# Fitting a minibinder to PhnB, side chain by side chain

A methionine sits on one of the strands of PhnB, a greasy side chain in a neighborhood crowded with charged ones. This protein from Pseudomonadota was the target for an 85-residue helical minibinder, whose variants were each compared with the best design so far, the parent sequence. Every structure and every effect on binding here was predicted by computer, and none was measured.

Target sequence: MATQVQSYLFFDGRSEEAAEFYKSALGAKVETLMRFRDAPETGPGCGPGAGNEDKVMHMEIRIGDTVVMGSDGECKGQATFQGFGLSLTVPDVAACDKALNALANGGKVVMPAAKTFFSERFGMVADKFGVTWMVLVAPK

Starting binder sequence: GLRDLLRGIAADIRREGPKLNQSEAAERIQKHMQSIAMFARENRGDAAVQALFRAVFAEHNAKLVQLRPREKLAGIAAVIEKQLQ

The two are predicted to dock like this:
């Protein structure tokens, strides 16, 4: 059994909205989505009751070849994504610009797309949930 | 019960999984995971159902999440088969 690290994002009540956004923006596929009402016992975060039964206890979102996990955590409605970002590698400049533009909808451009020493096209956006994305073209 | 549902899911995966492309496999994963979760919810008071669900979920989380969809689907069947031994 190998040791591995996987990302887990806490959307604090906005997970389902985030899943739909990433499906639209990045062509993501939801492979698992379990609500608190669907589980026999709660994982980390808020449980059933107090109006949170429909919130997401666990989800798995495939973006290209990899999965990002997430949940609504404590369901406080104020997700905080500070001190990290997700790096998305895409095949060409057109894909890079498309992803950056889509991710910026309802968010903000942090670094406009441009050529850098490490990529033909690189940009940074904070999406409407506050998740920072770096998008870059894969090297040839 | 949950054992019968899981047995049916594993059989479906073994029969149909080899015929699916990656996109179709991803959709089938979502369908099966929803069915398992729904059954566990409907039987929230049954300790054996909950223990079995928890074991399947734990194995999934430990081993399967990052697999490509076709491999993940086959892995789900393998986890189920192990739990039903």

## Step 1: V65->G

The binder's V65 sat in a loop and nestled against the target's E60, V67 and M69. For the V65->G variant, the predicted interface was far worse, and the parent sequence stayed.

The variant could not be placed reliably on the target. Glycine has no side chain and makes a backbone more flexible, so it probably both emptied a hydrophobic contact and loosened the loop.

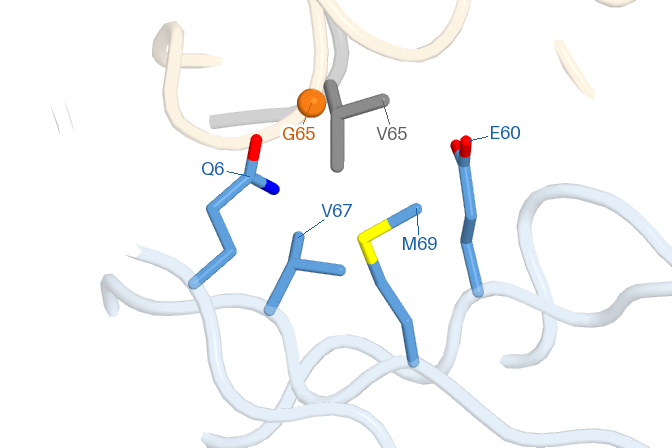
V65->G near target Q6, E60, V67 and M69, with the old side chain in gray, the new residue in orange and the target's residues in blue. The close-ups each come from a single predicted structure, whose polar contacts are dashed; the text counts only contacts that most of the models share.

## Step 2: R44->V

In another binder loop, R44 made a hydrogen bond to the backbone of target R37. The prediction for R44->V was a probable wash, and the mutation was not kept.

Valine only grazed target P40. Elsewhere, binder Q30 gained contact with target T32 and L33, while binder I29 and Q50 lost their packing and binder R41 no longer held its charge close to target R37. These shifts may have roughly canceled out.

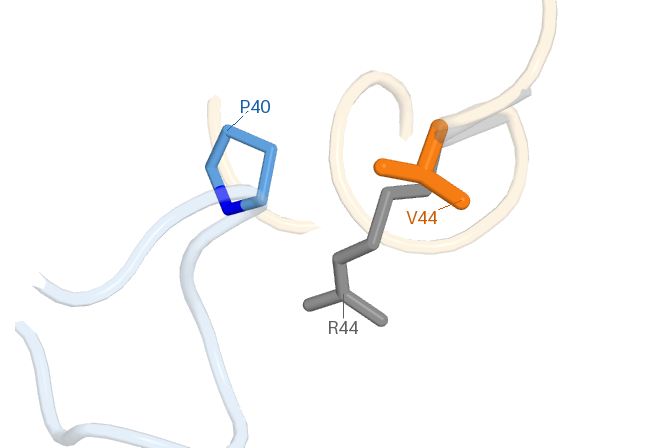
R44->V beside target P40, with the old binder laid onto the new pose.

## Step 3: E27->D and Q66->F

Binder E27, in helix 2, brushed target K29. The loop residue Q66 lay against target Q6 and V67, hydrogen bonding to the former and to the backbone of the latter. With E27->D and Q66->F in place, predicted binding was weaker than for the parent sequence, and the pair was dropped.

No dependable pose emerged. Phenylalanine cannot make glutamine's hydrogen bonds, which makes it a plausible cause, though this step did not separate the mutations.

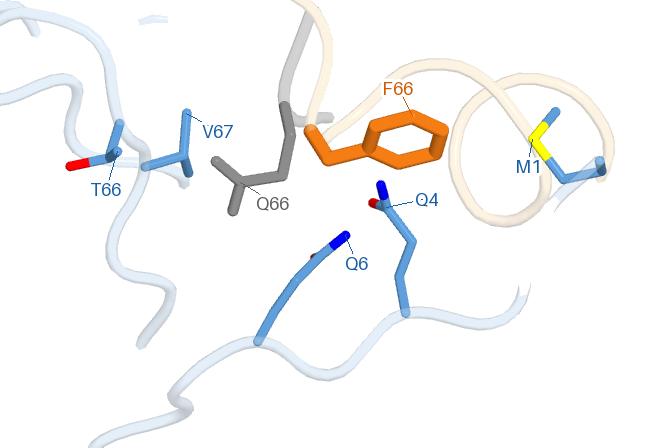
Q66->F among target M1, Q4, Q6, T66 and V67.

## Step 4: I29->K and F53->I

Binder I29, in helix 2, rested on target E31, while F53, in helix 3, covered target M34 and P40. The form carrying I29->K and F53->I was predicted to perform far worse than the parent sequence and was set aside.

Its position on the target was uncertain. Lysine near a glutamate might look attractive, but losing a branched hydrophobic side chain could have disturbed the seating of helix 2. Either mutation, or both, may have been responsible.

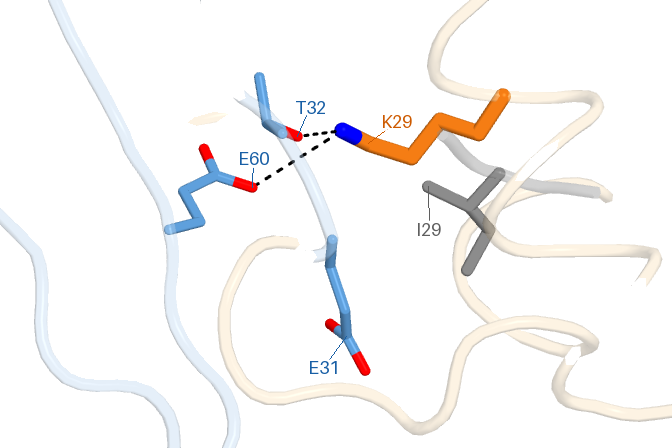
I29->K with target E31, T32 and E60.

## Step 5: I29->N and P69->Y

I29->N changed the same binder residue over target E31, and P69->Y replaced a helix 4 proline that leaned on target R62. With both mutations, the binder was expected to hold the target far more loosely, so neither was carried forward.

Again there was no trustworthy pose. Asparagine is a polar substitute for isoleucine, and tyrosine trades a compact, rigid residue for a bulky one. Both steps that altered I29 fared badly, which cast suspicion on its loss without isolating it.

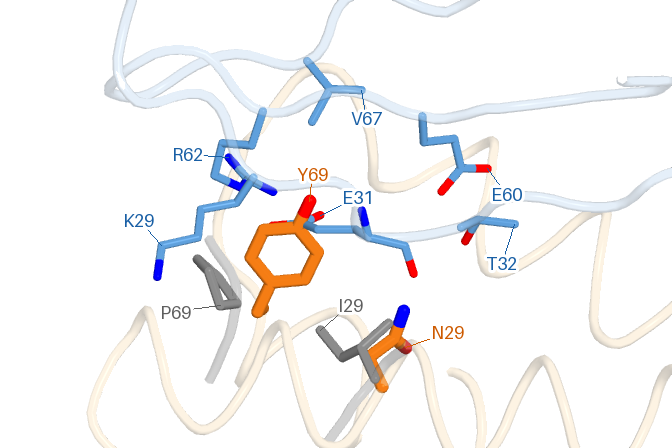
P69->Y and I29->N laid onto the earlier design's pose, with target K29, E31, T32, E60, R62 and V67.

## Step 6: A37->H

Binder A37, in helix 2, touched target D38. In the prediction, A37->H seemed not to matter for binding, and alanine stayed.

Histidine settled against target M34 and no longer against D38. The larger side chain apparently exchanged one contact for another of similar worth.

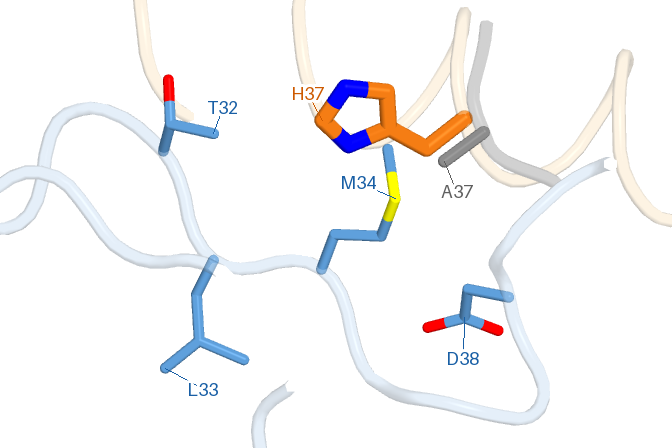
A37->H near target T32, L33, M34 and D38.

## Step 7: A26->S

Binder A26, also in helix 2, only just reached target E31. For the A26->S variant, the computed interface was better, and it became the parent sequence.

Serine sat against E31 and formed a hydrogen bond with it. A hydroxyl is a good donor for a carboxylate, and here it probably turned a glancing contact into a specific one while adding little bulk.

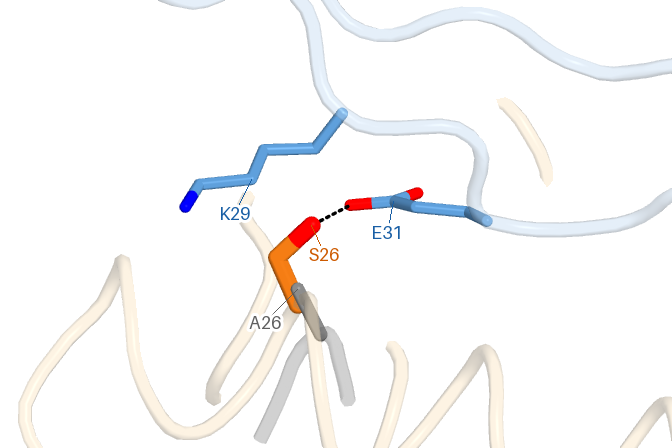
A26->S beside target K29 and E31.

## Step 8: A37->T

A37->T again replaced the binder alanine that touched target D38. The prediction was a probable improvement, and T37 joined S26 in the parent sequence.

Threonine kept the contact with D38 and also reached target M34. Where alanine and histidine had each met only one of these neighbors, this short, branched side chain seemed to span them.

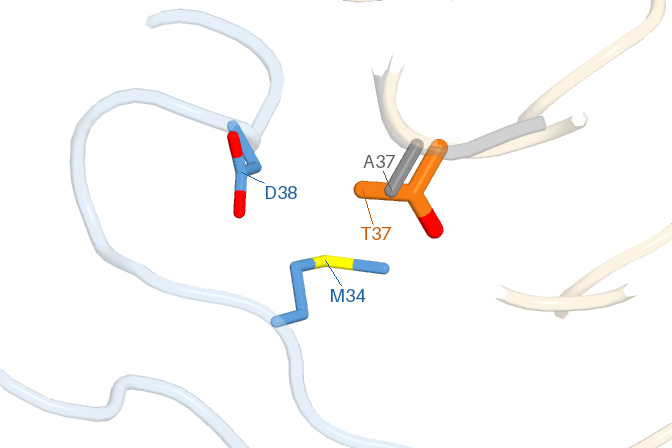
A37->T with target M34 and D38.

## Step 9: S26->A

S26->A removed the binder hydroxyl that bonded to target E31. With alanine back in place, modeled binding was weaker than for the parent sequence, so serine was retained.

Alanine merely skimmed target K29 and E31. The reversal supported the idea that the hydrogen bond was useful, this time with binder T37 present.

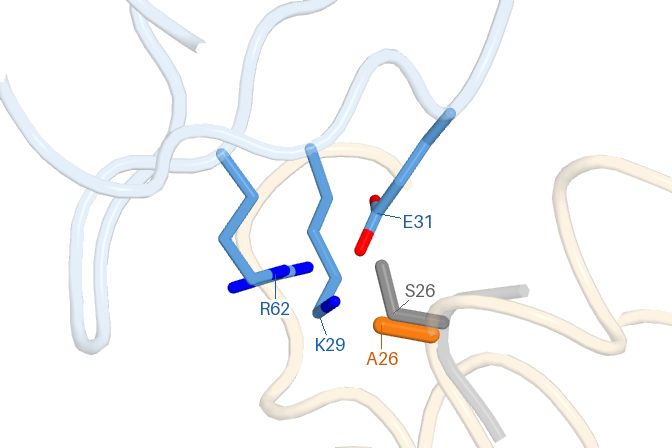
S26->A near target K29, E31 and R62.

## Step 10: Q66->V

Binder Q66 still held target Q6 and V67 through packing and hydrogen bonds. The Q66->V form was predicted to perform worse than the parent sequence and was discarded.

Valine lay against target Q4 and Q6, but the hydrogen bonds and the V67 contact were gone. This spot appeared to favor glutamine's reach and polar tip over a short hydrophobic group.

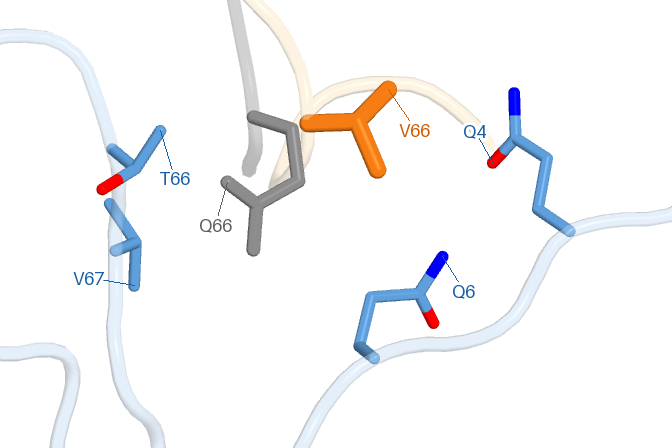
Q66->V among target Q4, Q6, T66 and V67.

## Step 11: R44->L and R54->E

Binder R44 now bonded to the backbone of target R37 and A39. Binder R54, in helix 3, had formed a salt bridge with target E41 in the starting design but by now only brushed P40. Given R44->L and R54->E, the binder was expected to grip far more loosely, and both arginines stayed.

The complex could not be modeled with confidence. Since valine had been tolerated at position 44, one suspect was the new negative charge near the target's E41 loop, although neither mutation was tested alone.

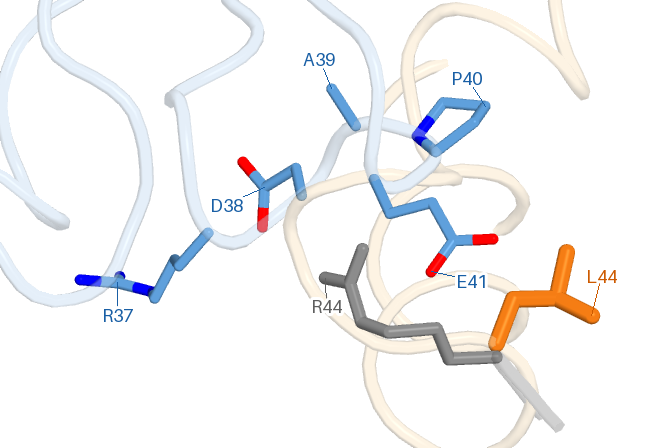
R44->L laid onto the earlier design's pose, with target R37, D38, A39, P40 and E41.

## Step 12: F53->V

The ring of binder F53 lay over target M34 and P40. F53->V seemed to make no difference to predicted binding, and the parent sequence was unchanged.

Valine made no consistent contact with the target, so the contacts did not explain why it cost so little. The result hinted that I29->K had been the greater burden in step 4, though isoleucine and valine need not behave alike at position 53.

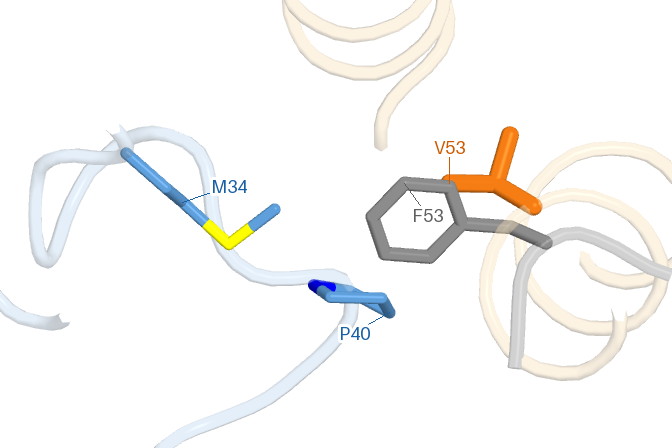
F53->V with target M34 and P40.

## Step 13: S26->D

S26->D put an acid in place of the binder serine bonded to target E31. For this variant, the modeled interface was worse, and serine again remained.

Aspartate lost the hydrogen bond and brought a negative charge close to E31, so repulsion was the likely problem. Binder A40 and R44 gained contact with target P40, but binder I29, Q30 and R41 lost their packing against target E31, V30 and R37, respectively.

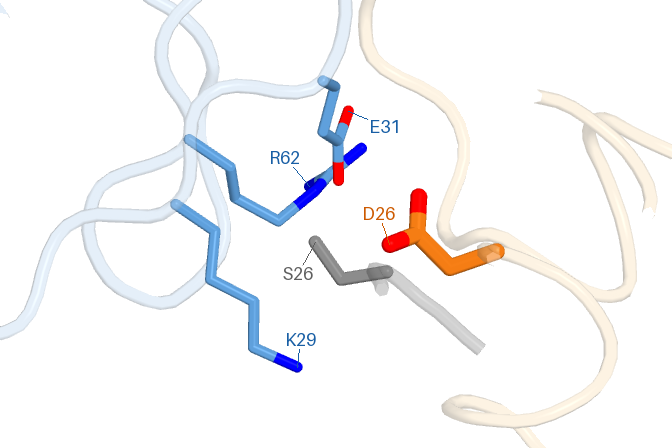
S26->D near target K29, E31 and R62.

## Step 14: E27->D and Q30->M

In helix 2, binder E27 by now lay against target K29 and formed a salt bridge with it, while binder Q30 rested on target V30 and E31. Together, E27->D and Q30->M were computed to be a probable improvement, and both entered the parent sequence.

The shorter aspartate gave up the packing but preserved the salt bridge. Methionine covered V30 and E31 and extended to target T32. Its flexible, nonpolar chain may have fitted the strand better, but the credit belonged to the pair.

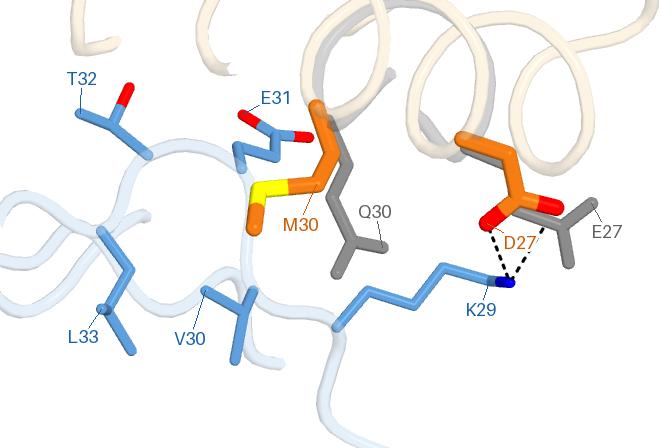
Q30->M and E27->D along target K29, V30, E31, T32 and L33.

## Step 15: T37->I and V65->G

Binder T37 spanned target M34 and D38, and binder V65 sat on target E60, V67 and M69. With T37->I and V65->G in place, predicted binding was weaker than for the parent sequence, and neither was kept.

Isoleucine preserved threonine's contacts, whereas glycine scarcely met target Q6, V67 and M69. Binder Q34 gained a hydrogen bond to the backbone of target L33, but binder M30, Q50 and H60 lost packing against target T32, P40 and E60, respectively. Glycine was the likelier cause, given its effect alone in step 1.

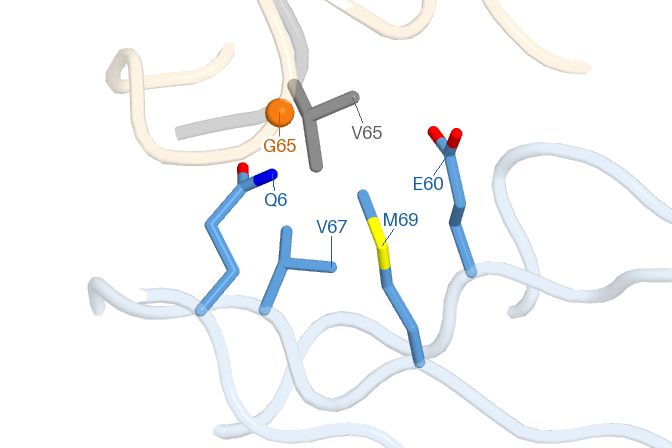
V65->G with target Q6, E60, V67 and M69.

## Step 16: S23->Y and Q66->S

Binder S23, in helix 2, hydrogen bonded to target K29, as binder Q66 did to target Q6 and the V67 backbone. The form with S23->Y and Q66->S was predicted to perform far worse than the parent sequence and was dropped.

Tyrosine leaned on K29 without the hydrogen bond, and S66 bonded to target Q4 in place of glutamine's partners. Binder M30 also slipped off target T32. Giving up established hydrogen bonds in separate parts of the interface probably added up, though each mutation's share was unknown.

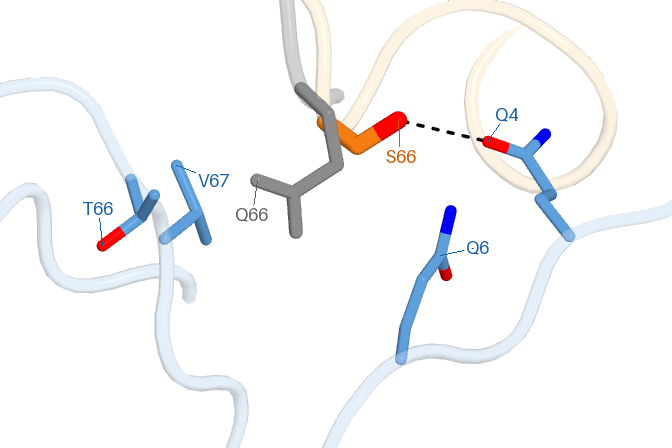
Q66->S among target Q4, Q6, T66 and V67.

## What PhnB wants from a binder

The best design overall came from step 14 and carried A26->S, E27->D, Q30->M and A37->T. Its interface was modeled with confidence, and its predicted binding was far better than that of the starting design.

Final binder sequence: GLRDLLRGIAADIRREGPKLNQSEASDRIMKHMQSITMFARENRGDAAVQALFRAVFAEHNAKLVQLRPREKLAGIAAVIEKQLQ

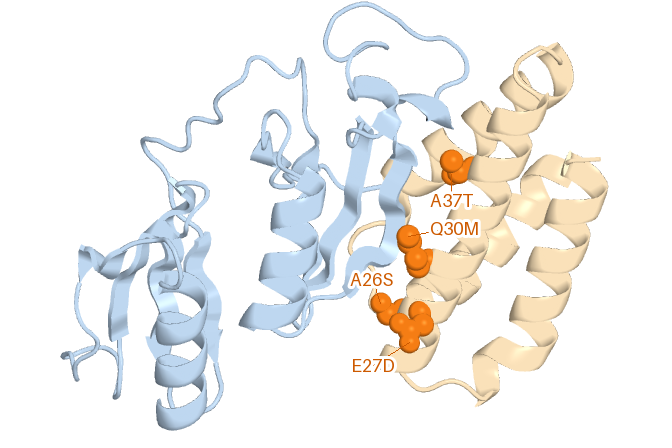
The final complex, with the target in pale blue, the binder in pale orange and the side chains that differ from the start as orange spheres.

The predictions favored a binder loop with hydrophobic valine at position 65, against target E60, V67 and M69, and hydrogen-bonding glutamine at 66. Along helix 2, they favored a small hydrogen bond donor at 26 facing target E31, threonine at 37 spanning target M34 and D38, and the pairing of aspartate at 27 with methionine at 30 along the target's K29 to T32 stretch.

Binder S23, I29, R54 and P69 were changed only in pairs that fared badly, so keeping them is the cautious reading. Binder F57, H60 and K72 also made contacts, the last through salt bridges to target E31 and E60, but were never varied. Binder positions 44 and 53 each tolerated valine.

The predictions disfavored glycine at binder position 65, a negative charge at 26, and replacements at 66 that gave up glutamine's hydrogen bonds. The variants they preferred made modest changes in side chain size, keeping existing partners while adding a hydrogen bond or a little more packing.